The starting design was a helical minibinder of 77 residues, lying against a bacterial four-helix bundle protein. Every structure and binding effect described here was computed rather than measured.

Target sequence: MPVWHKTLKERFATVPMYQQVIMVANELNRAQNMLTVPHEYRNALERALELTDFLSADARWRNKLKEVRRAREVMAMFYHDPQPRDTHVLQRCFIQLDCEAWKYLNGR

Starting design: MKSYTKEELEEKFGDEDYAELLFSQAQYLREQIEKEPDPRKRLAYSVLYAALIKELGEPPGVTEEDVRRALRILIEQ

Co-folded model of the target and the binder:
Amino acid sequence: MPVWHKTLKERFATVPMYQQVIMVANELNRAQNMLTVPHEYRNALERALELTDFLSADARWRNKLKEVRRAREVMAMFYHDPQPRDTHVLQRCFIQLDCEAWKYLNGR
Amino acid sequence: MKSYTKEELEEKFGDEDYAELLFSQAQYLREQIEKEPDPRKRLAYSVLYAALIKELGEPPGVTEEDVRRALRILIEQ
């Protein structure tokens, strides 16, 4: 019975928002470093897509859901493109989300 | 720089899937630190590593501002 995705999703929801951003950005940086190794590039994007889907389900991101979904759409386009692409634009998207998340955190 | 085995993380968190995620990313960051020739990027990877393992103990001197700067450094050309 595969429960690891459910467990990971629930555990990831307890992680601070800025750390969630770090974890997605790490996979995007991995993909960038694997541009010449397509199967590793795609593996990193698969993990990034999975983590981004967990962000979309996390209520703390409700006010940024459009931005998260747009980033997910671009990420999926990169994943399906047979030519690996520089992922800096995607990493920048998540850095910008991090700035907004820290505004909410500091507003406590 | 302290490293953790997958088994140590599983025991600490009691959650195999999260331990695997942490282990995979921690291992990746350690590999980048070892092989990155640019000292600015090596420091950036080190900051991200420290922030990633923060749940295992609070590493001194790593702030949210440090993390933001590290992420930006890794996308500079």
């Amino acid at each position: 019975m595969p429960v690891w995705h459910k467990t990971l999703k629930e555990r990831f929801a307890t992680v601070p928002m800025y750390q969630q951003v770090i974890m997605v950005a790490n996979e995007l940086n991995r993909a960038q470093n694997m541009l010449t190794v397509p199967h590793e590039y795609r593996n990193a994007l698969e993990r990034a897509l999975e983590l981004t889907d967990f962000l979309s389900a996390d209520a703390r991101w409700r006010n940024k859901l459009k931005e998260v979904r747009r980033a997910r759409e671009v990420m999926a386009m990169f994943y399906h493109d047979p030519q690996p692409r520089d992922t800096h634009v995607l990493q920048r998207c998540f850095i910008q989300l991090d700035c907004e998340a820290w505004k909410y955190l500091n507003g406590r | 720089m302290k490293s953790y085995t997958k088994e140590e993380l599983e025991e600490k968190f009691g959650d195999e899937d999260y331990a695997e995620l942490l282990f995979s990313q921690a291992q990746y960051l350690r590999e980048q630190i070892e092989k990155e020739p640019d000292p600015r990027k090596r420091l950036a990877y080190s900051v991200l590593y420290a922030a990633l393992i923060k749940e295992l103990g609070e590493p001194p001197g790593v702030t949210e501002e440090d993390v933001r700067r590290a992420l930006r450094i890794l996308i500079e050309q």

The binder's second helix made many of the contacts. Its Tyr18 and Leu21 rested against target Met23, while Ser24, Gln25 and Tyr28 hydrogen-bonded to a polar patch formed by target Asn26, Glu27, Asn29, Arg30 and Asn33. Tyr45, on the third helix, joined that network. The fourth helix covered a more hydrophobic surface that included target Tyr18, Ile22 and Ile95.

The first round changed binder Tyr28 to Lys, Leu48 to Gln and Glu65 to Ala, and predicted affinity fell sharply. Tyr28 had hydrogen-bonded to target Asn29 and Asn33 and lain against Arg30, whereas Leu48 only grazed Asn26 and Glu65 had no lasting contact. The variant could not be placed reliably, and no single edit could be blamed.

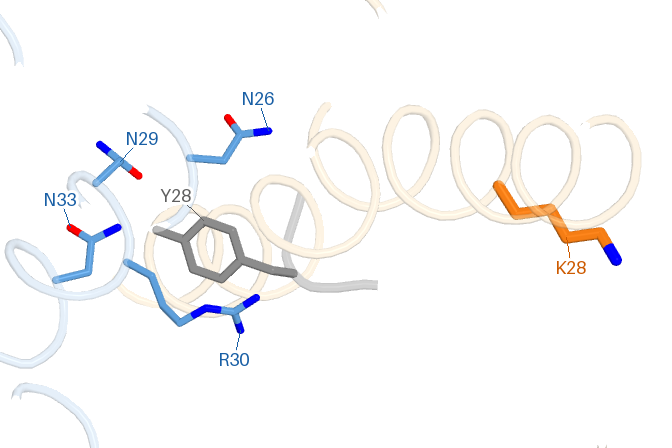
Tyr28 to Lys, overlaid on the earlier pose, with the old side chain gray, the new one orange and target Asn26, Asn29, Arg30 and Asn33 blue. In every panel, a dashed line is a polar contact in that particular model; only those that persist from model to model count as bonds in the text.

Round two combined Tyr28 to Glu, Leu48 to Asn and Arg68 to Met. It underperformed badly in silico, with no dependable binding pose. Arg68 had touched target Cys99, but the feature shared with round one was the loss of both the ring at 28 and the hydrophobic side chain at 48.

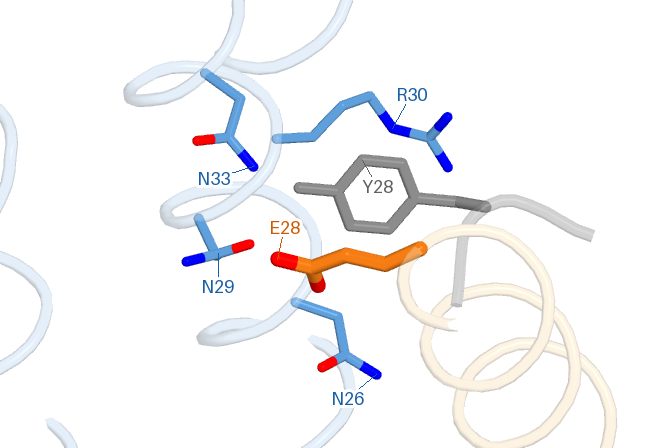
Tyr28 to Glu, overlaid on the earlier pose, near target Asn29, Arg30 and Asn33.

In round three, Val67 to Ala was predicted to be tolerated. The smaller side chain still reached target Ile22, and binder Leu71 gained contacts with Ile22 and Ala25, perhaps compensating for the lost bulk. Without a clear gain, the edit was not kept.

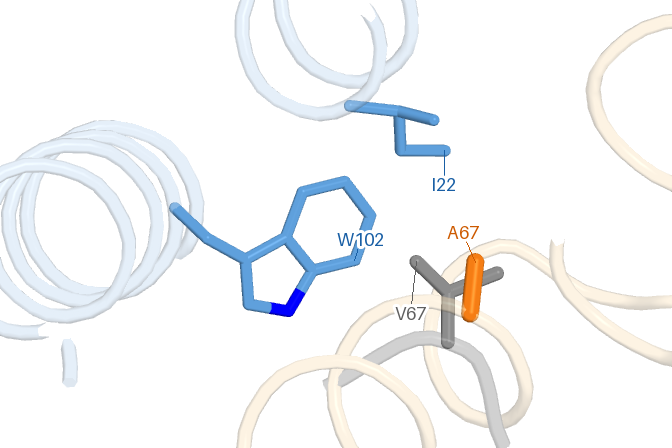
Val67 to Ala beside target Ile22 and Trp102.

Asp17 to Asn, Tyr45 to Phe and Leu74 to Thr, in round four, were predicted to weaken binding greatly. Asn17 still met target Leu8, but Phe45, lacking a hydroxyl, lost the hydrogen bonds to Asn29 and Asn33. Binder Tyr28 also lost its bonds to the target backbone, and position 74 its faint contacts. A thinner polar network is a plausible cause, though the edits were not separated.

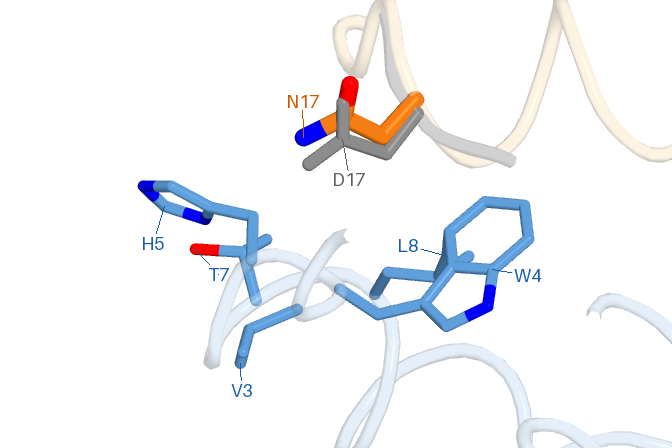
Asp17 to Asn near target Trp4, Thr7 and Leu8.

Round five paired Tyr18 to Phe with Arg72 to Glu, and predicted affinity held steady. Phe18 kept the same target partners, Leu8, Arg11, Val15 and Met23, while Glu72 stayed against Ile95. The hydroxyl appeared dispensable, but neither edit was adopted in this round.

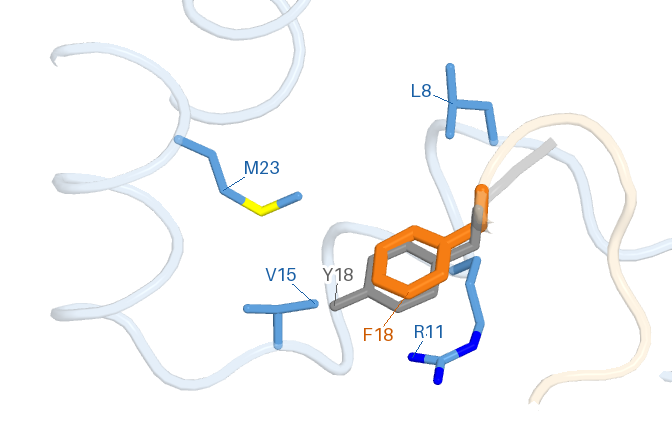
Binder Tyr18 to Phe among target Leu8, Arg11, Val15 and Met23.

With Phe13 to Trp, Leu52 to Lys and Leu74 to Asn, the sixth variant was far less likely to bind, by the model. Phe13 had leaned on target Arg11, and Leu52 on Met23. Placing a charge against methionine could be costly, but with three edits and no trustworthy pose, that remained a guess.

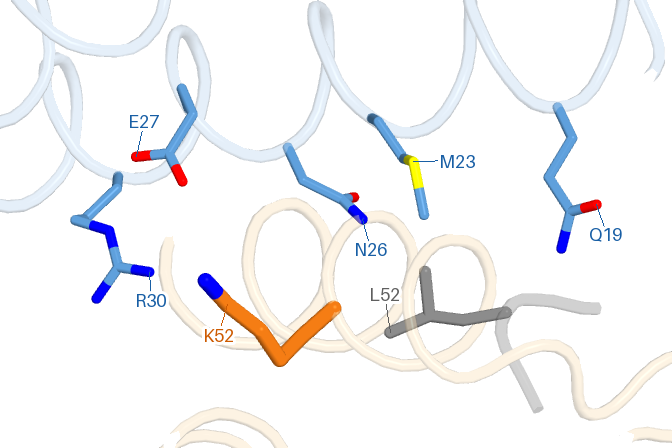
Leu52 to Lys, overlaid on the earlier pose, near target Gln19 and Met23.

Round seven tried Arg72 to Glu alone, which was neutral in silico and was set aside. Both side chains lay against target Ile95, suggesting that this contact depended little on charge.

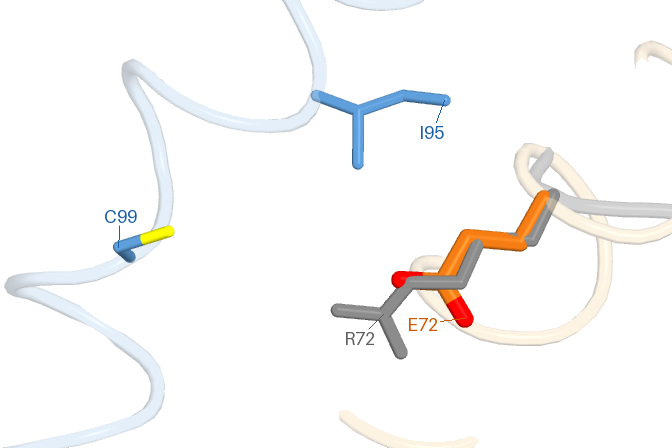
Arg72 to Glu beside target Ile95 and Cys99.

In round eight, Asp15 to Ser and Gln25 to Ser were predicted to be severely damaging. Asp15 had only brushed target Thr7 and Arg11, but Gln25 had hydrogen-bonded to Asn26, Glu27 and the backbone of Met23. Serine was probably too short to span those partners, although no reliable complex emerged to show it.

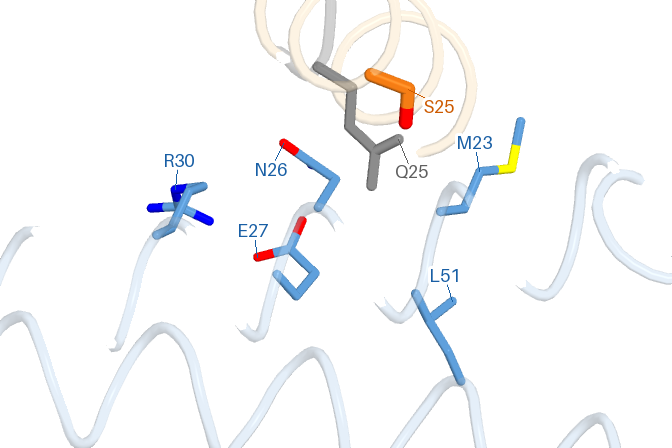
Gln25 to Ser near target Met23, Asn26 and Glu27.

Leu48 to Glu was the sole edit of round nine, and predicted affinity fell steeply. The variant had no convincing pose, and leucine's slight contact with target Asn26 did not explain the loss. A charge may have been hard to accommodate within the binder's fold or the interface. This also made the polar edits at 48 suspects in the first two rounds.

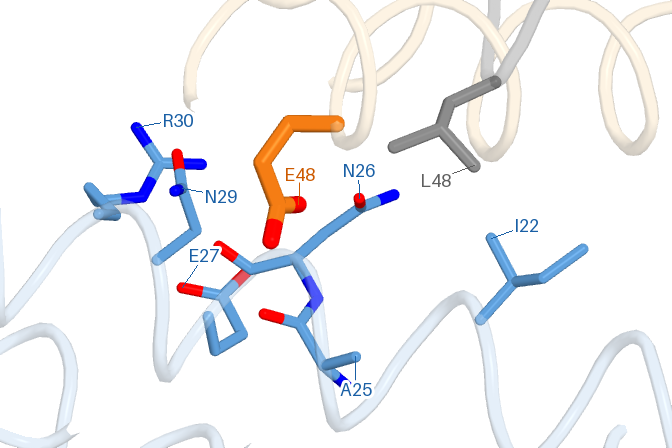
Leu48 to Glu, overlaid on the earlier pose, near target Ile22, Ala25 and Asn26.

Round ten changed Gln25 to Phe and underperformed by a wide margin in silico, again without a dependable pose. A bulky ring cannot replace the amide's hydrogen bonds to target Met23, Asn26 and Glu27. Taken with the serine variant, this suggested that the site needed both reach and polarity. The starting design remained the best design so far.

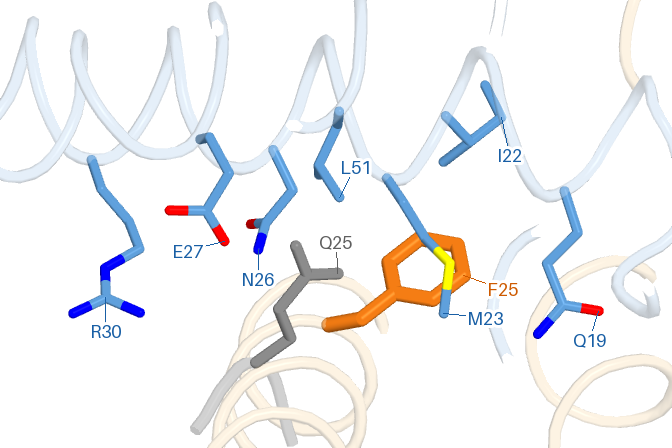
Gln25 to Phe among target Met23, Asn26, Glu27 and Arg30.

Round eleven joined Glu64 to Ile with Val67 to Ala, and predicted affinity rose. Ile64 gave up glutamate's packing and hydrogen bond with target Trp102 but stayed against target Tyr18. Ala67 now only grazed Ile22, and binder Leu71 again picked up Ile22 and Ala25. Since the alanine alone had been neutral, Ile64 was the likelier contributor, perhaps because a nonpolar side chain suited the aromatic ring. Both edits were carried forward.

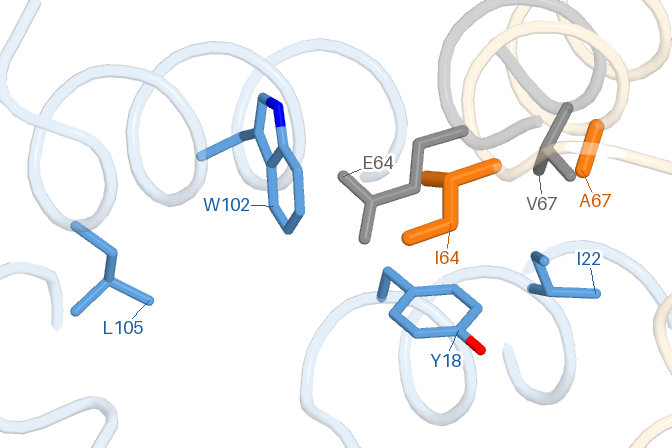
Glu64 to Ile and Val67 to Ala near target Tyr18, Ile22 and Trp102.

Ala26 to Leu, Glu36 to Asn and Glu55 to Leu followed in round twelve, and together outperformed the best design so far in silico. Binder positions 26 and 36 made no steady target contact before or after. Leu55 traded a salt bridge with target Arg11 for packing against Val15 and Gln19, and binder Leu48 and Leu52 gained contacts with Ile22. This extra packing may have outweighed the contacts lost around target Asn26, Asn29 and Asn33. All three edits were kept, their separate contributions unknown.

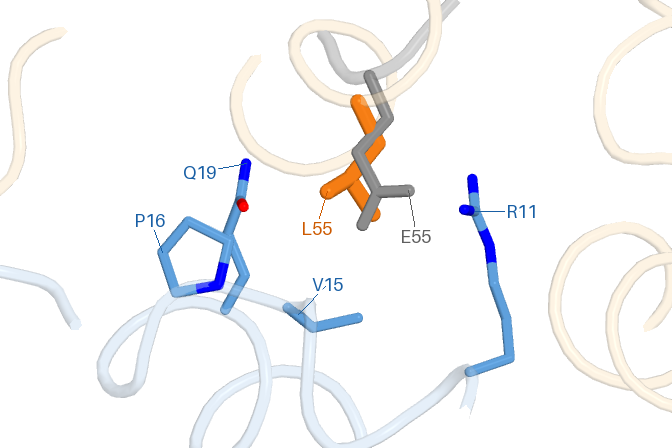
Glu55 to Leu near target Arg11, Val15, Pro16 and Gln19.

Round thirteen applied Tyr18 to Phe alone, which was predicted to strengthen binding and was retained. The ring kept target Leu8, Arg11 and Val15 and added Phe12, while binder Asp15 settled against Arg11. In round five the same edit had neither reached Phe12 nor brought a gain. The intervening edits may have made its surroundings better suited to a fully nonpolar ring, so a neutral edit can merit retesting.

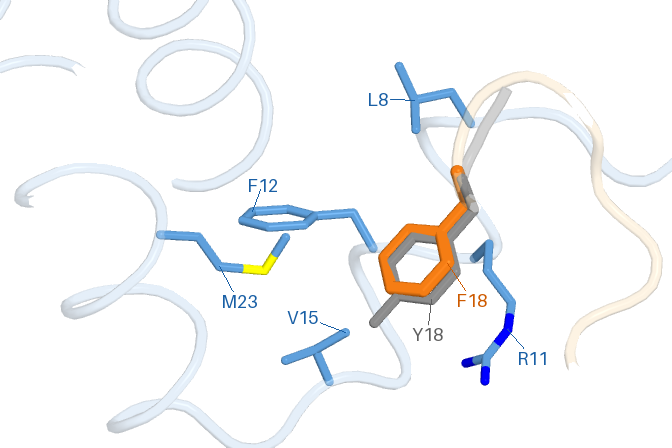
Binder Tyr18 to Phe among target Leu8, Arg11, Phe12 and Val15.

In round fourteen, Tyr28 to Phe left predicted affinity about the same. The ring lost its hydrogen bonds to target Asn29 and Asn33 but lay against Asn26, Asn29 and Arg30, and binder Tyr45 also lost its bond to Asn29. Broader packing apparently made up the difference. Tyrosine stayed in place.

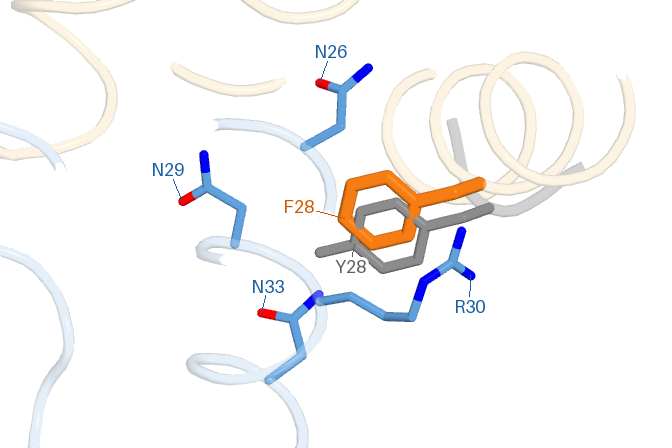
Tyr28 to Phe beside target Asn26, Asn29, Arg30 and Asn33.

Round fifteen brought Asp17 to Pro, Tyr45 to Glu and Ile75 to Leu, making the design much less likely to bind, by the model. Glu45 lost touch with target Asn29, and Leu75 kept Gln91 and Ile95 but no longer reached His88 or Arg92. Pro17 still met Leu8, though proline can strain a helix. Any of the three could have contributed.

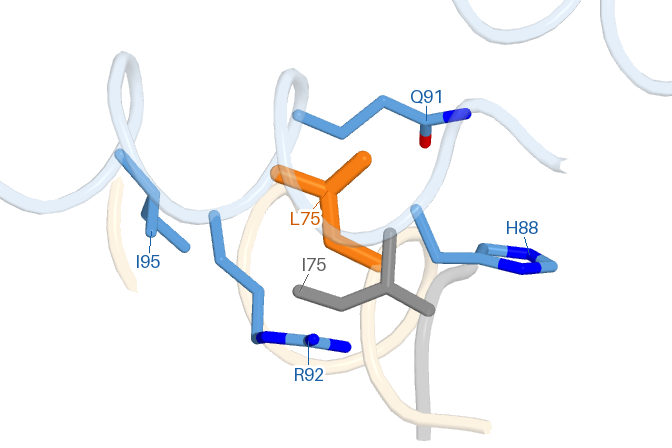
Ile75 to Leu near target His88, Gln91, Arg92 and Ile95.

Arg72 to Met, in round sixteen, was predicted to be tolerated but was not adopted. Methionine rested on target Ile95 as arginine and glutamate had, consistent with a contact made by the carbon stretch that all three share.

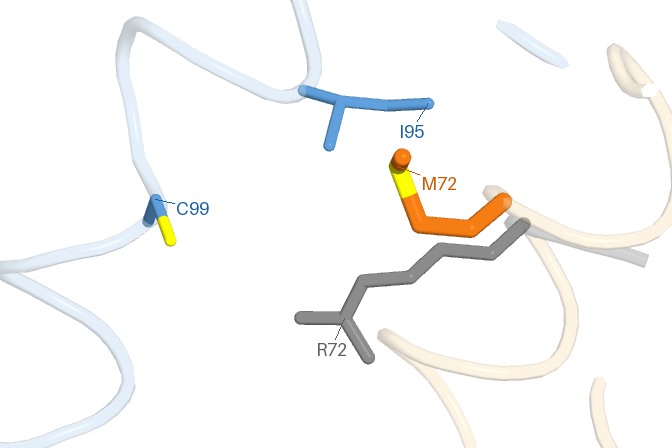
Arg72 to Met beside target Ile95 and Cys99.

The best design overall came from round thirteen, carrying Tyr18 to Phe, Ala26 to Leu, Glu36 to Asn, Glu55 to Leu, Glu64 to Ile and Val67 to Ala. It far outperformed the starting design in silico, with a confidently modelled interface.

Final design: MKSYTKEELEEKFGDEDFAELLFSQLQYLREQIEKNPDPRKRLAYSVLYAALIKLLGEPPGVTIEDARRALRILIEQ

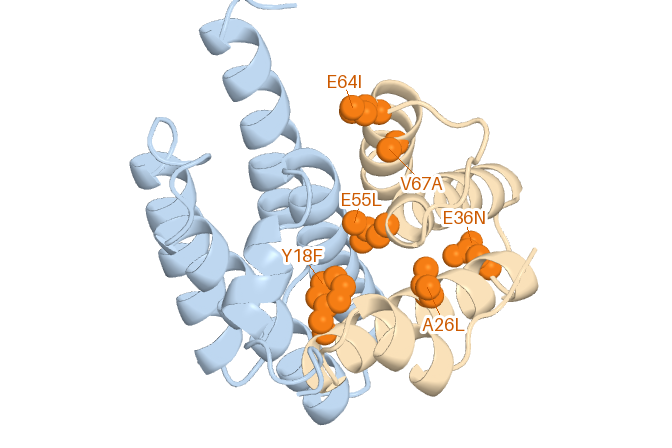
The final complex, with the target pale blue, the binder pale orange and side chains that differ from the start as orange spheres.

For this target, the predictions favored a polar center flanked by hydrophobic packing. At the center, binder Gln25 supplied a long hydrogen-bonding side chain, supported by Ser24, Tyr45 and an aromatic ring at 28 whose hydroxyl was optional. On one flank, they favored Phe18 against target Leu8, Phe12 and Val15. The best design also set leucines at 48, 52 and 55 along target Val15, Gln19, Ile22 and Met23, with Ile64 on target Tyr18, and Leu71 and Ile75 on Ile95. Binder position 67 could be small, and 72 accepted either charge or none.

The clearest things to avoid, by the model, were a bulky ring at 25 and a negative charge at 48. Shortening Gln25, putting other polar residues at 48 or 52, and replacing Tyr45 also looked risky, although those edits were only tested alongside others.